Biochemist: Which surface of the target does this antibody Fv cover?

Structural biologist: The target is an acyl-CoA thioesterase from the Bacteroidota/Chlorobiota group, and the Fv covers its N-terminal stretch and neighbouring strands and loops. All structures and outcomes here are computed, not measured, with effects judged from the predicted interface.

Biochemist: The target sequence is: MVPKQYTPDYFPHWTEVSVRFNDMDSLSHVNNALFNSYFEEARIQVLQEIPEWIEDLERKRSFVLRKSTIEYLAPILYPDTLLIGSGLLRVDAARVYALQAVYSSNTNRLCSTAETMGVWFDLQAQRPTRIPASDVLSNYLLSSNPS

The starting design is: VH: DVQLQESGPSLVKPSQTLSLTCSVTGDTNKSDRRSWIRKFPGNRLEYMGFVLYGGRAYYNPSLKSRISITRDTSKNQYYLDLNSVTTEDTATYYCANEKYGYWGQGTLVTVSA VL: DIVLTQSPATLSVTPGNSVSLSCRASQSIEDALHWYQQKSHESPRLLIKYADELESGIPSRFSGSGSGTDFTLSINSVETEDFGMYFCQQRNLLIYTFGGGTKLEIK

Computed backbone of the complex, before any changes:
Amino acid sequence: MVPKQYTPDYFPHWTEVSVRFNDMDSLSHVNNALFNSYFEEARIQVLQEIPEWIEDLERKRSFVLRKSTIEYLAPILYPDTLLIGSGLLRVDAARVYALQAVYSSNTNRLCSTAETMGVWFDLQAQRPTRIPASDVLSNYLLSSNPS
Amino acid sequence: DVQLQESGPSLVKPSQTLSLTCSVTGDTNKSDRRSWIRKFPGNRLEYMGFVLYGGRAYYNPSLKSRISITRDTSKNQYYLDLNSVTTEDTATYYCANEKYGYWGQGTLVTVSA
Amino acid sequence: DIVLTQSPATLSVTPGNSVSLSCRASQSIEDALHWYQQKSHESPRLLIKYADELESGIPSRFSGSGSGTDFTLSINSVETEDFGMYFCQQRNLLIYTFGGGTKLEIK
């Protein structure tokens, strides 16, 4: 279930990213293209916490991002430390669905959100492959409420 | 069942550090932020801050120079340290997991000479 | 910084009647507004999430509405166990804030 608005407590995983001077565009805001890089860093950190997924990386299997929908809600300025919340909506055969949100520590505010779909891919066979099961996966699954 | 329980001194002298422990039982979910909230005389609530599983903490700006929230995941505990307290820090202190609506019973801490 | 203003400060009601409690935000928080109940000597209890989503186990006589800056908690046919304090909370920012509360008391 996806909430109407992202709140910080929704996300089980958090990544810090420092805004660099070179991230700024000619309008003195972080270039919108850099948000993809911030979100990607956070997804990589989640992956690195799942042992069975790390094992598959050694076998040349990894996520290929297939779809990303990004909303830009507030500008980000330099300097700043960004807090990126990440969580998994579901894992379905070869597909993983994720939600992410970027907060500015300077302003306390939500600055951007992402909805993504990635495909677990065998890089040698050049085809999708089943995402490895993992006991720790539940730590990163999103939920709307305790039962 | 998940339970949160605050523990620590009920009386602290001005200028000292108020230190509290939240013990969590029955909750194996690592994904939740761990919060401290206090209720002043007169029923005003103040959100003090939170700590994440990885140990990163974020604080109410009104407290940022005096507050530290830490955790020990092996003990399933997290802690509040509030430095340089005054009588205006007298309050009932709660630890909470707000995502699921779990709150401790609260502990009254009085700051007086 | 988001300030939540609750009104009235005290609301006296005869059981069986319906009431509405107001929460106003100093700036838009979209739907990131939650409602809590706190009875004497108890911890706060979550009632409503995201302005209008009833928490599991909460009686259907409670409902929430609003978005942006103006929010309302409604209690249809107040029961004796409903008396106590009611707080709104914003979750739009990393650091949450609470409203000042409304005391619901027996008339």

Numbering is sequential along each chain. H: and L: mark the binder's heavy and light chains; unprefixed residues are the target's.

The first replacement is H:Ser31→Trp, in CDR-H1, where serine rests against Pro12. Does the design bind worse?

Structural biologist: No, it is predicted to bind better, and becomes the parent sequence. Tryptophan lies against His13, Glu49 and Tyr140 and hydrogen-bonds to Tyr140, while H:Lys30 gains a salt bridge with Glu49. The large ring probably covers surface beyond serine's reach.

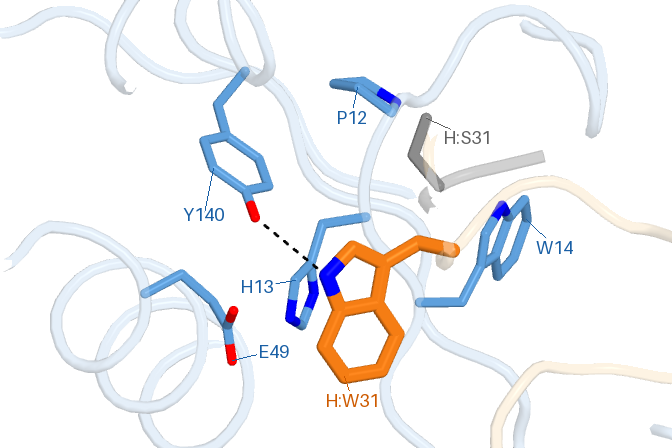
H:Ser31→Trp near Pro12, His13, Glu49 and Tyr140, old binder overlaid on the new pose, with the old side chain gray, the new orange and target residues blue. Throughout, dashed lines are the polar contacts of just the one model drawn; a bond that most other predictions lack is treated as absent in the text.

Biochemist: L:Ala32→Gln changes a CDR-L1 residue that grazes Thr7. Is binding gained or reduced?

Structural biologist: Greatly reduced, in the prediction. Glutamine hydrogen-bonds to the Tyr6 backbone, but L:Tyr50 loses its bond to Thr7. The longer side chain may crowd this spot.

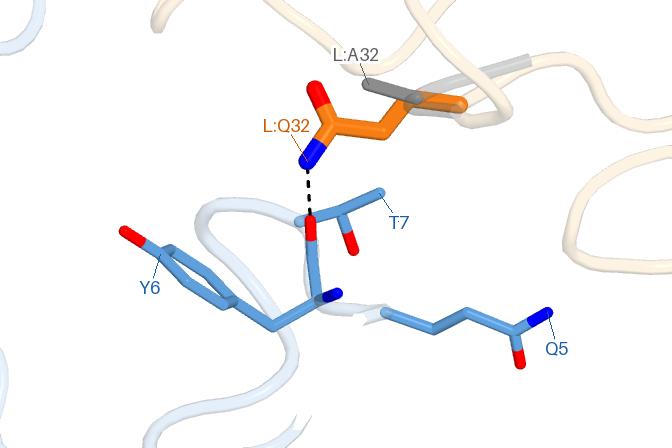
L:Ala32→Gln with Gln5, Tyr6 and Thr7.

Biochemist: H:Lys99→His comes with L:Ile29→Trp. The CDR-H3 lysine contacts Asp9 and bonds to the Phe11 backbone; the CDR-L1 isoleucine has no consistent target contact. Does binding rise?

Structural biologist: No, predicted binding falls sharply. The complex cannot be modelled reliably, so contacts cannot say which replacement is responsible.

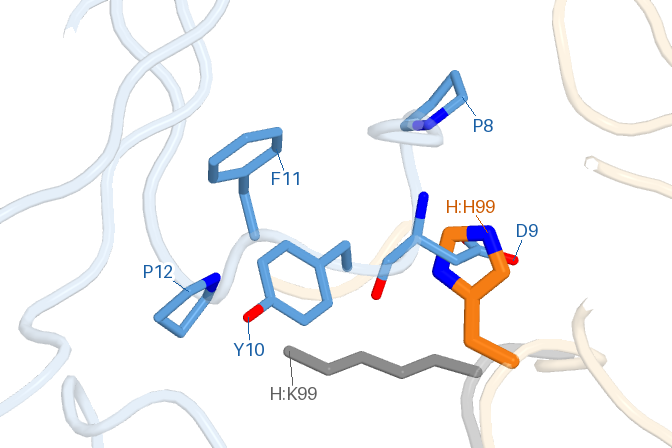
H:Lys99→His overlaid on the earlier pose, with the stretch from Pro8 to Pro12.

Biochemist: With H:Leu52→Arg, at a CDR-H2 leucine touching Glu16 and Leu83, is affinity gained or lost?

Structural biologist: Much of the predicted affinity is lost, and no dependable pose emerges. Despite the nearby glutamate, arginine may be too long for this partly hydrophobic site.

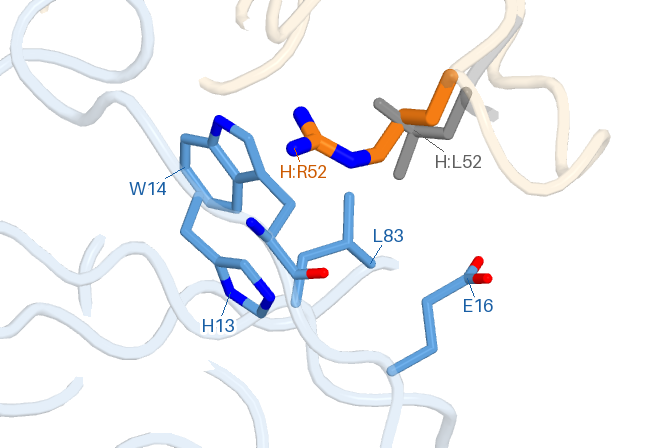
H:Leu52→Arg overlaid on the earlier pose, with His13, Trp14, Glu16 and Leu83.

Biochemist: In CDR-L3, L:Leu94 nestles against Leu83, Tyr103 and Asn108, bonding to Asn108 through its backbone. What does L:Leu94→Ile do?

Structural biologist: It severely impairs modelled binding and leaves the pose uncertain. Isoleucine branches closer to the backbone, so shape probably matters here as well as hydrophobicity.

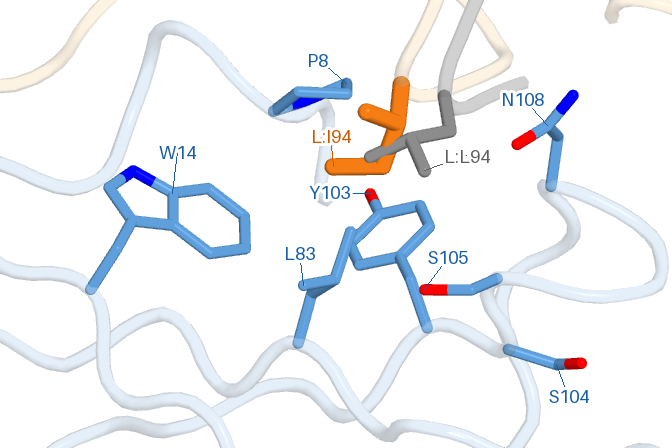
L:Leu94→Ile with Pro8, Leu83, Tyr103 and Asn108.

Biochemist: What is expected from H:Glu98→Phe with L:Arg91→Ile? The CDR-H3 glutamate brushes Asp9, and the CDR-L3 arginine forms a salt bridge with it.

Structural biologist: Binding is likely improved, and both enter the parent sequence. Phenylalanine packs against Asp9 and isoleucine against Thr7. Removing a negative charge beside Asp9 may help, but this step cannot apportion credit.

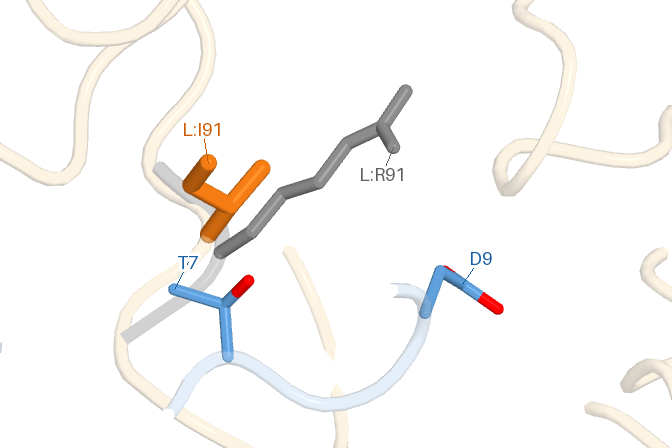
L:Arg91→Ile with Thr7 and Asp9.

Biochemist: H:Trp31→Ser reverts the residue now touching His13, Trp14, Glu49 and Tyr140. Is this a worse binder?

Structural biologist: Yes, it is predicted to bind worse. Serine keeps only His13, and the H:Lys30 salt bridge disappears, suggesting that the ring supports its loop in this setting.

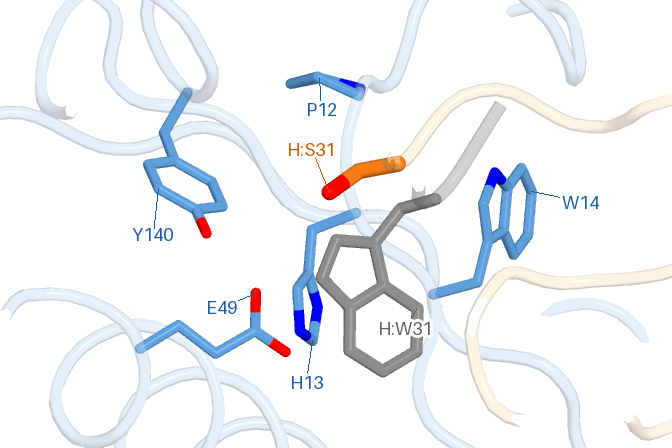
H:Trp31→Ser with His13, Trp14, Glu49 and Tyr140.

Biochemist: Take H:Arg33→Lys with L:Tyr50→Trp. The CDR-H1 arginine pairs with Asp9 and contacts Pro8 and Trp14; the CDR-L2 tyrosine touches Lys4. Is binding gained or reduced?

Structural biologist: Computed binding is strongly reduced, with no trustworthy pose. Lysine lacks arginine's flat, multiply bonding head, and tryptophan adds bulk; either could matter.

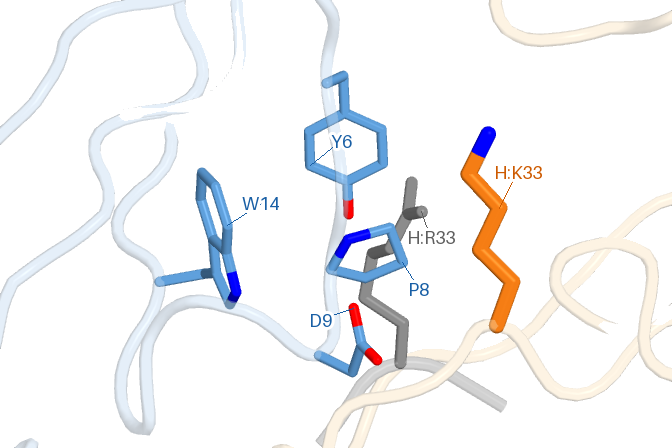
H:Arg33→Lys with Tyr6, Pro8, Asp9 and Trp14.

Biochemist: Does binding rise after H:Arg56→Pro with L:Asp31→Phe? The CDR-H2 arginine has a salt bridge to Glu16, and the CDR-L1 aspartate skims Lys4.

Structural biologist: Yes, it rises in the prediction, and the parent sequence takes both. Proline still touches Glu16. Phenylalanine lies along Lys4 and its backbone bonds to Gln5, which L:Ile29 and L:Glu30 also engage. A closer fit to the N-terminus may outweigh the lost salt bridge, though neither replacement is isolated.

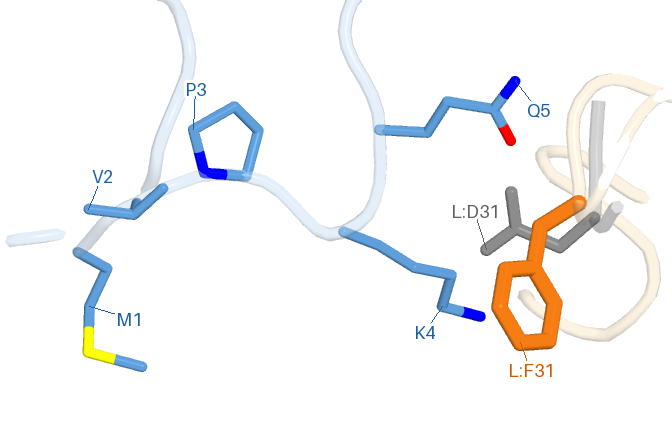
L:Asp31→Phe with the stretch from Met1 to Gln5.

Biochemist: H:Phe98→Lys and L:Ile95→Thr change residues resting on Asp9 and Asn108, respectively. Does the variant gain or lose affinity?

Structural biologist: It is predicted to lose a great deal. Lysine touches Asp9 without a salt bridge, threonine hardly reaches Asn108, and L:Tyr96 loses its bond to the Asp9 backbone. Weaker nonpolar packing at either position could be the cause.

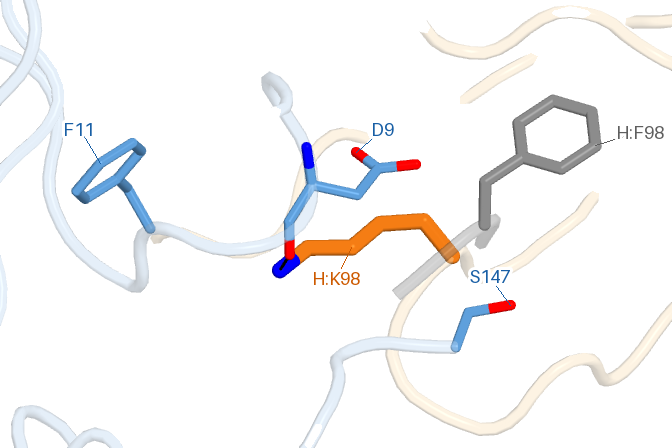
H:Phe98→Lys with Asp9, Phe11 and Ser147.

Biochemist: What does H:Asn29→His do? That CDR-H1 asparagine hydrogen-bonds to the Asn139 backbone.

Structural biologist: It leaves predicted binding essentially unchanged, so the parent sequence stays. Histidine packs against Asn139 instead, suggesting that the bond is replaceable.

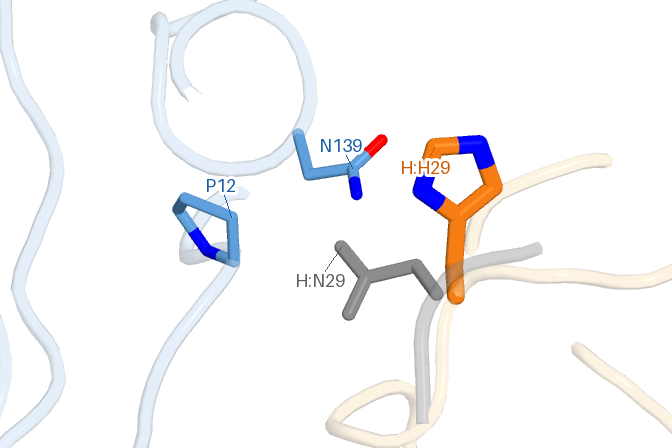
H:Asn29→His with Pro12 and Asn139.

Biochemist: What is expected from H:Trp31→Ser with H:Leu52→Asp? The tryptophan still spans His13, Trp14, Glu49 and Tyr140; the leucine now touches Trp14.

Structural biologist: Binding is likely impaired. Serine contacts Asn139, aspartate stays against Trp14, and the H:Lys30 salt bridge goes. Serine alone was unfavorable earlier, so aspartate's share is unclear.

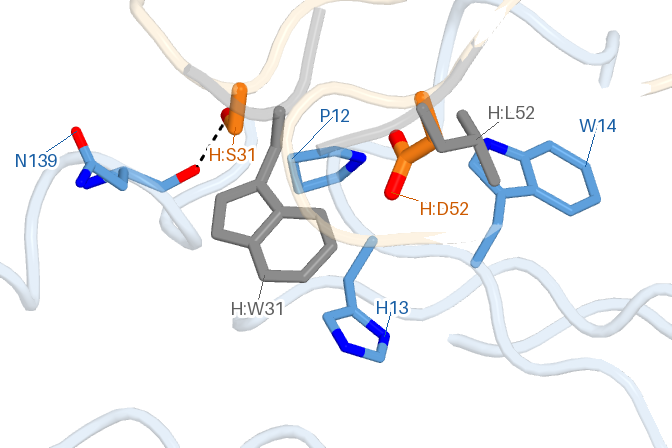
H:Trp31→Ser and H:Leu52→Asp, old binder overlaid on the new pose, with Pro12, His13, Trp14 and Asn139.

Biochemist: H:Phe98→Leu accompanies H:Lys99→His. Phenylalanine contacts Asp9, while lysine only skims Asp9 through Pro12. Does it bind worse?

Structural biologist: No, about the same by prediction, and neither is kept. Leucine retains Asp9; histidine bonds to the Asp9 and Tyr10 backbones and touches Phe11 and Pro12. Histidine's acceptability here casts suspicion on L:Ile29→Trp in the earlier pairing.

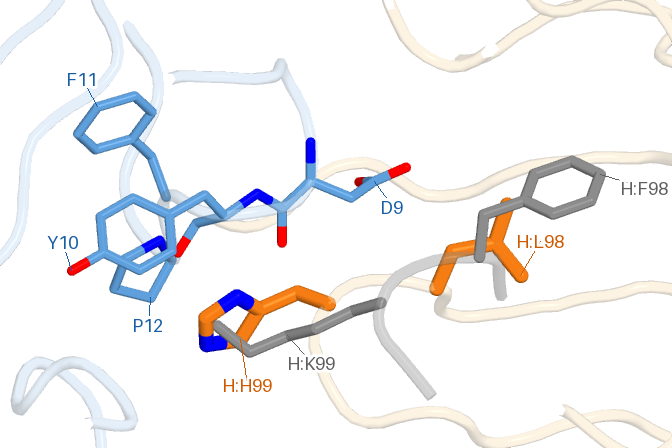
H:Lys99→His and H:Phe98→Leu with Asp9, Tyr10, Phe11 and Pro12.

Biochemist: Now H:Trp31→Ser, at that same patch, comes with H:Pro56→Ser, beside Glu16. Is binding gained or reduced?

Structural biologist: Neither; modelled binding is about unchanged, and the parent sequence stands. H:Ser31 hydrogen-bonds to Glu49 and, backbone to backbone, to Trp14, while H:Ser56 bonds to Glu16. These bonds may offset the missing ring, so tryptophan's advantage seems to depend on context.

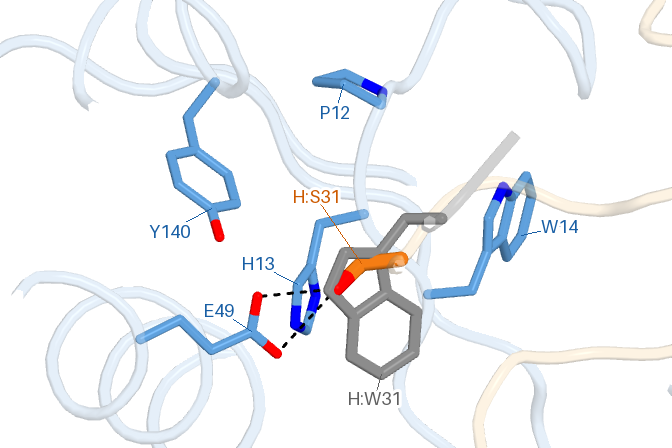
H:Trp31→Ser with His13, Trp14, Glu49 and Tyr140.

Biochemist: Does binding rise with H:Arg33→Gly and L:Tyr50→Lys? Arginine holds Asp9 and Trp14; tyrosine bonds to Thr7 and, through its backbone, Lys4.

Structural biologist: No, it is predicted to fall steeply. Glycine makes no lasting contact, while lysine keeps Thr7 but not Lys4. Losing the Asp9 salt bridge is a plausible cause, although these positions again change together.

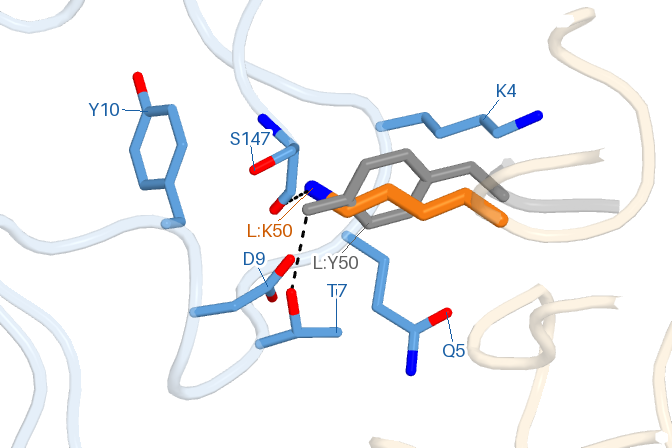
L:Tyr50→Lys with Lys4, Gln5, Thr7 and Asp9.

Biochemist: H:Thr28→Ser changes a CDR-H1 residue without regular target contact, and L:Ile91→Arg one touching Thr7. Is affinity gained or lost?

Structural biologist: Neither; predicted affinity is roughly conserved, and the parent sequence is retained. Serine stays clear, while arginine touches Thr7 and bonds to the Ser147 backbone. This hints that H:Phe98 supplied the earlier paired gain.

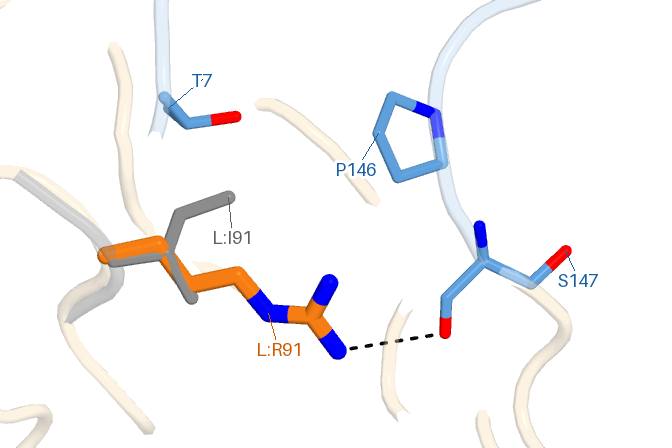
L:Ile91→Arg with Thr7, Pro146 and Ser147.

Biochemist: What do H:Thr28→Leu and L:Ile29→Phe do? Threonine remains off the interface, and isoleucine's backbone bonds to Gln5.

Structural biologist: They badly impair computed binding. Leucine makes no steady contact, phenylalanine meets Met1, and the pose shifts, separating H:Arg33 from Asp9 and Trp14. Both variants with an aromatic at L:29 fare poorly, so bulk may distort CDR-L1, though neither isolates it.

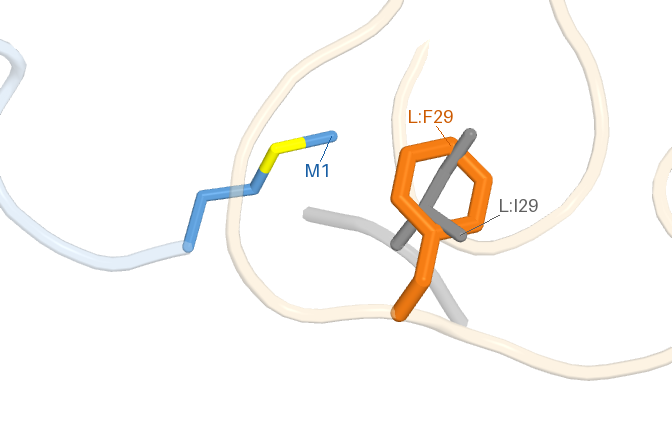
L:Ile29→Phe with Met1, old binder overlaid on the new pose.

Biochemist: Which design is best overall?

Structural biologist: The one carrying H:Ser31→Trp, H:Arg56→Pro, H:Glu98→Phe, L:Asp31→Phe and L:Arg91→Ile. It is predicted to bind far better than the starting design, with a confidently modelled interface.

Its sequence is: VH: DVQLQESGPSLVKPSQTLSLTCSVTGDTNKWDRRSWIRKFPGNRLEYMGFVLYGGPAYYNPSLKSRISITRDTSKNQYYLDLNSVTTEDTATYYCANFKYGYWGQGTLVTVSA VL: DIVLTQSPATLSVTPGNSVSLSCRASQSIEFALHWYQQKSHESPRLLIKYADELESGIPSRFSGSGSGTDFTLSINSVETEDFGMYFCQQINLLIYTFGGGTKLEIK

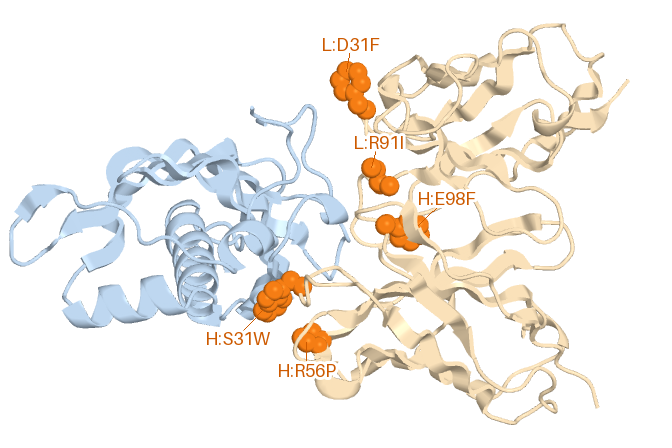
The whole final complex, target pale blue and binder pale orange, with side chains that differ from the start as orange spheres.

Biochemist: So what does this target want from a binder?

Structural biologist: The predictions favor surrounding Asp9 with H:Arg33 for a salt bridge, L:Tyr96 for hydrogen bonds and a hydrophobic residue at H:98. They favor leucine at L:94 against Leu83 and Tyr103, and tryptophan at H:31 against His13, Trp14, Glu49 and Tyr140, although serine can serve alongside H:Ser56. Along Lys4 to Thr7, the favored arrangement has L:Phe31, L:Tyr50 and a small L:Ala32. H:29 and L:91 appear more tolerant.

They disfavor glutamine at L:32, isoleucine at L:94 and arginine at H:52. From paired replacements only, they also caution against aromatics at L:29, lysine at H:98 with threonine at L:95, and changing H:Arg33 and L:Tyr50.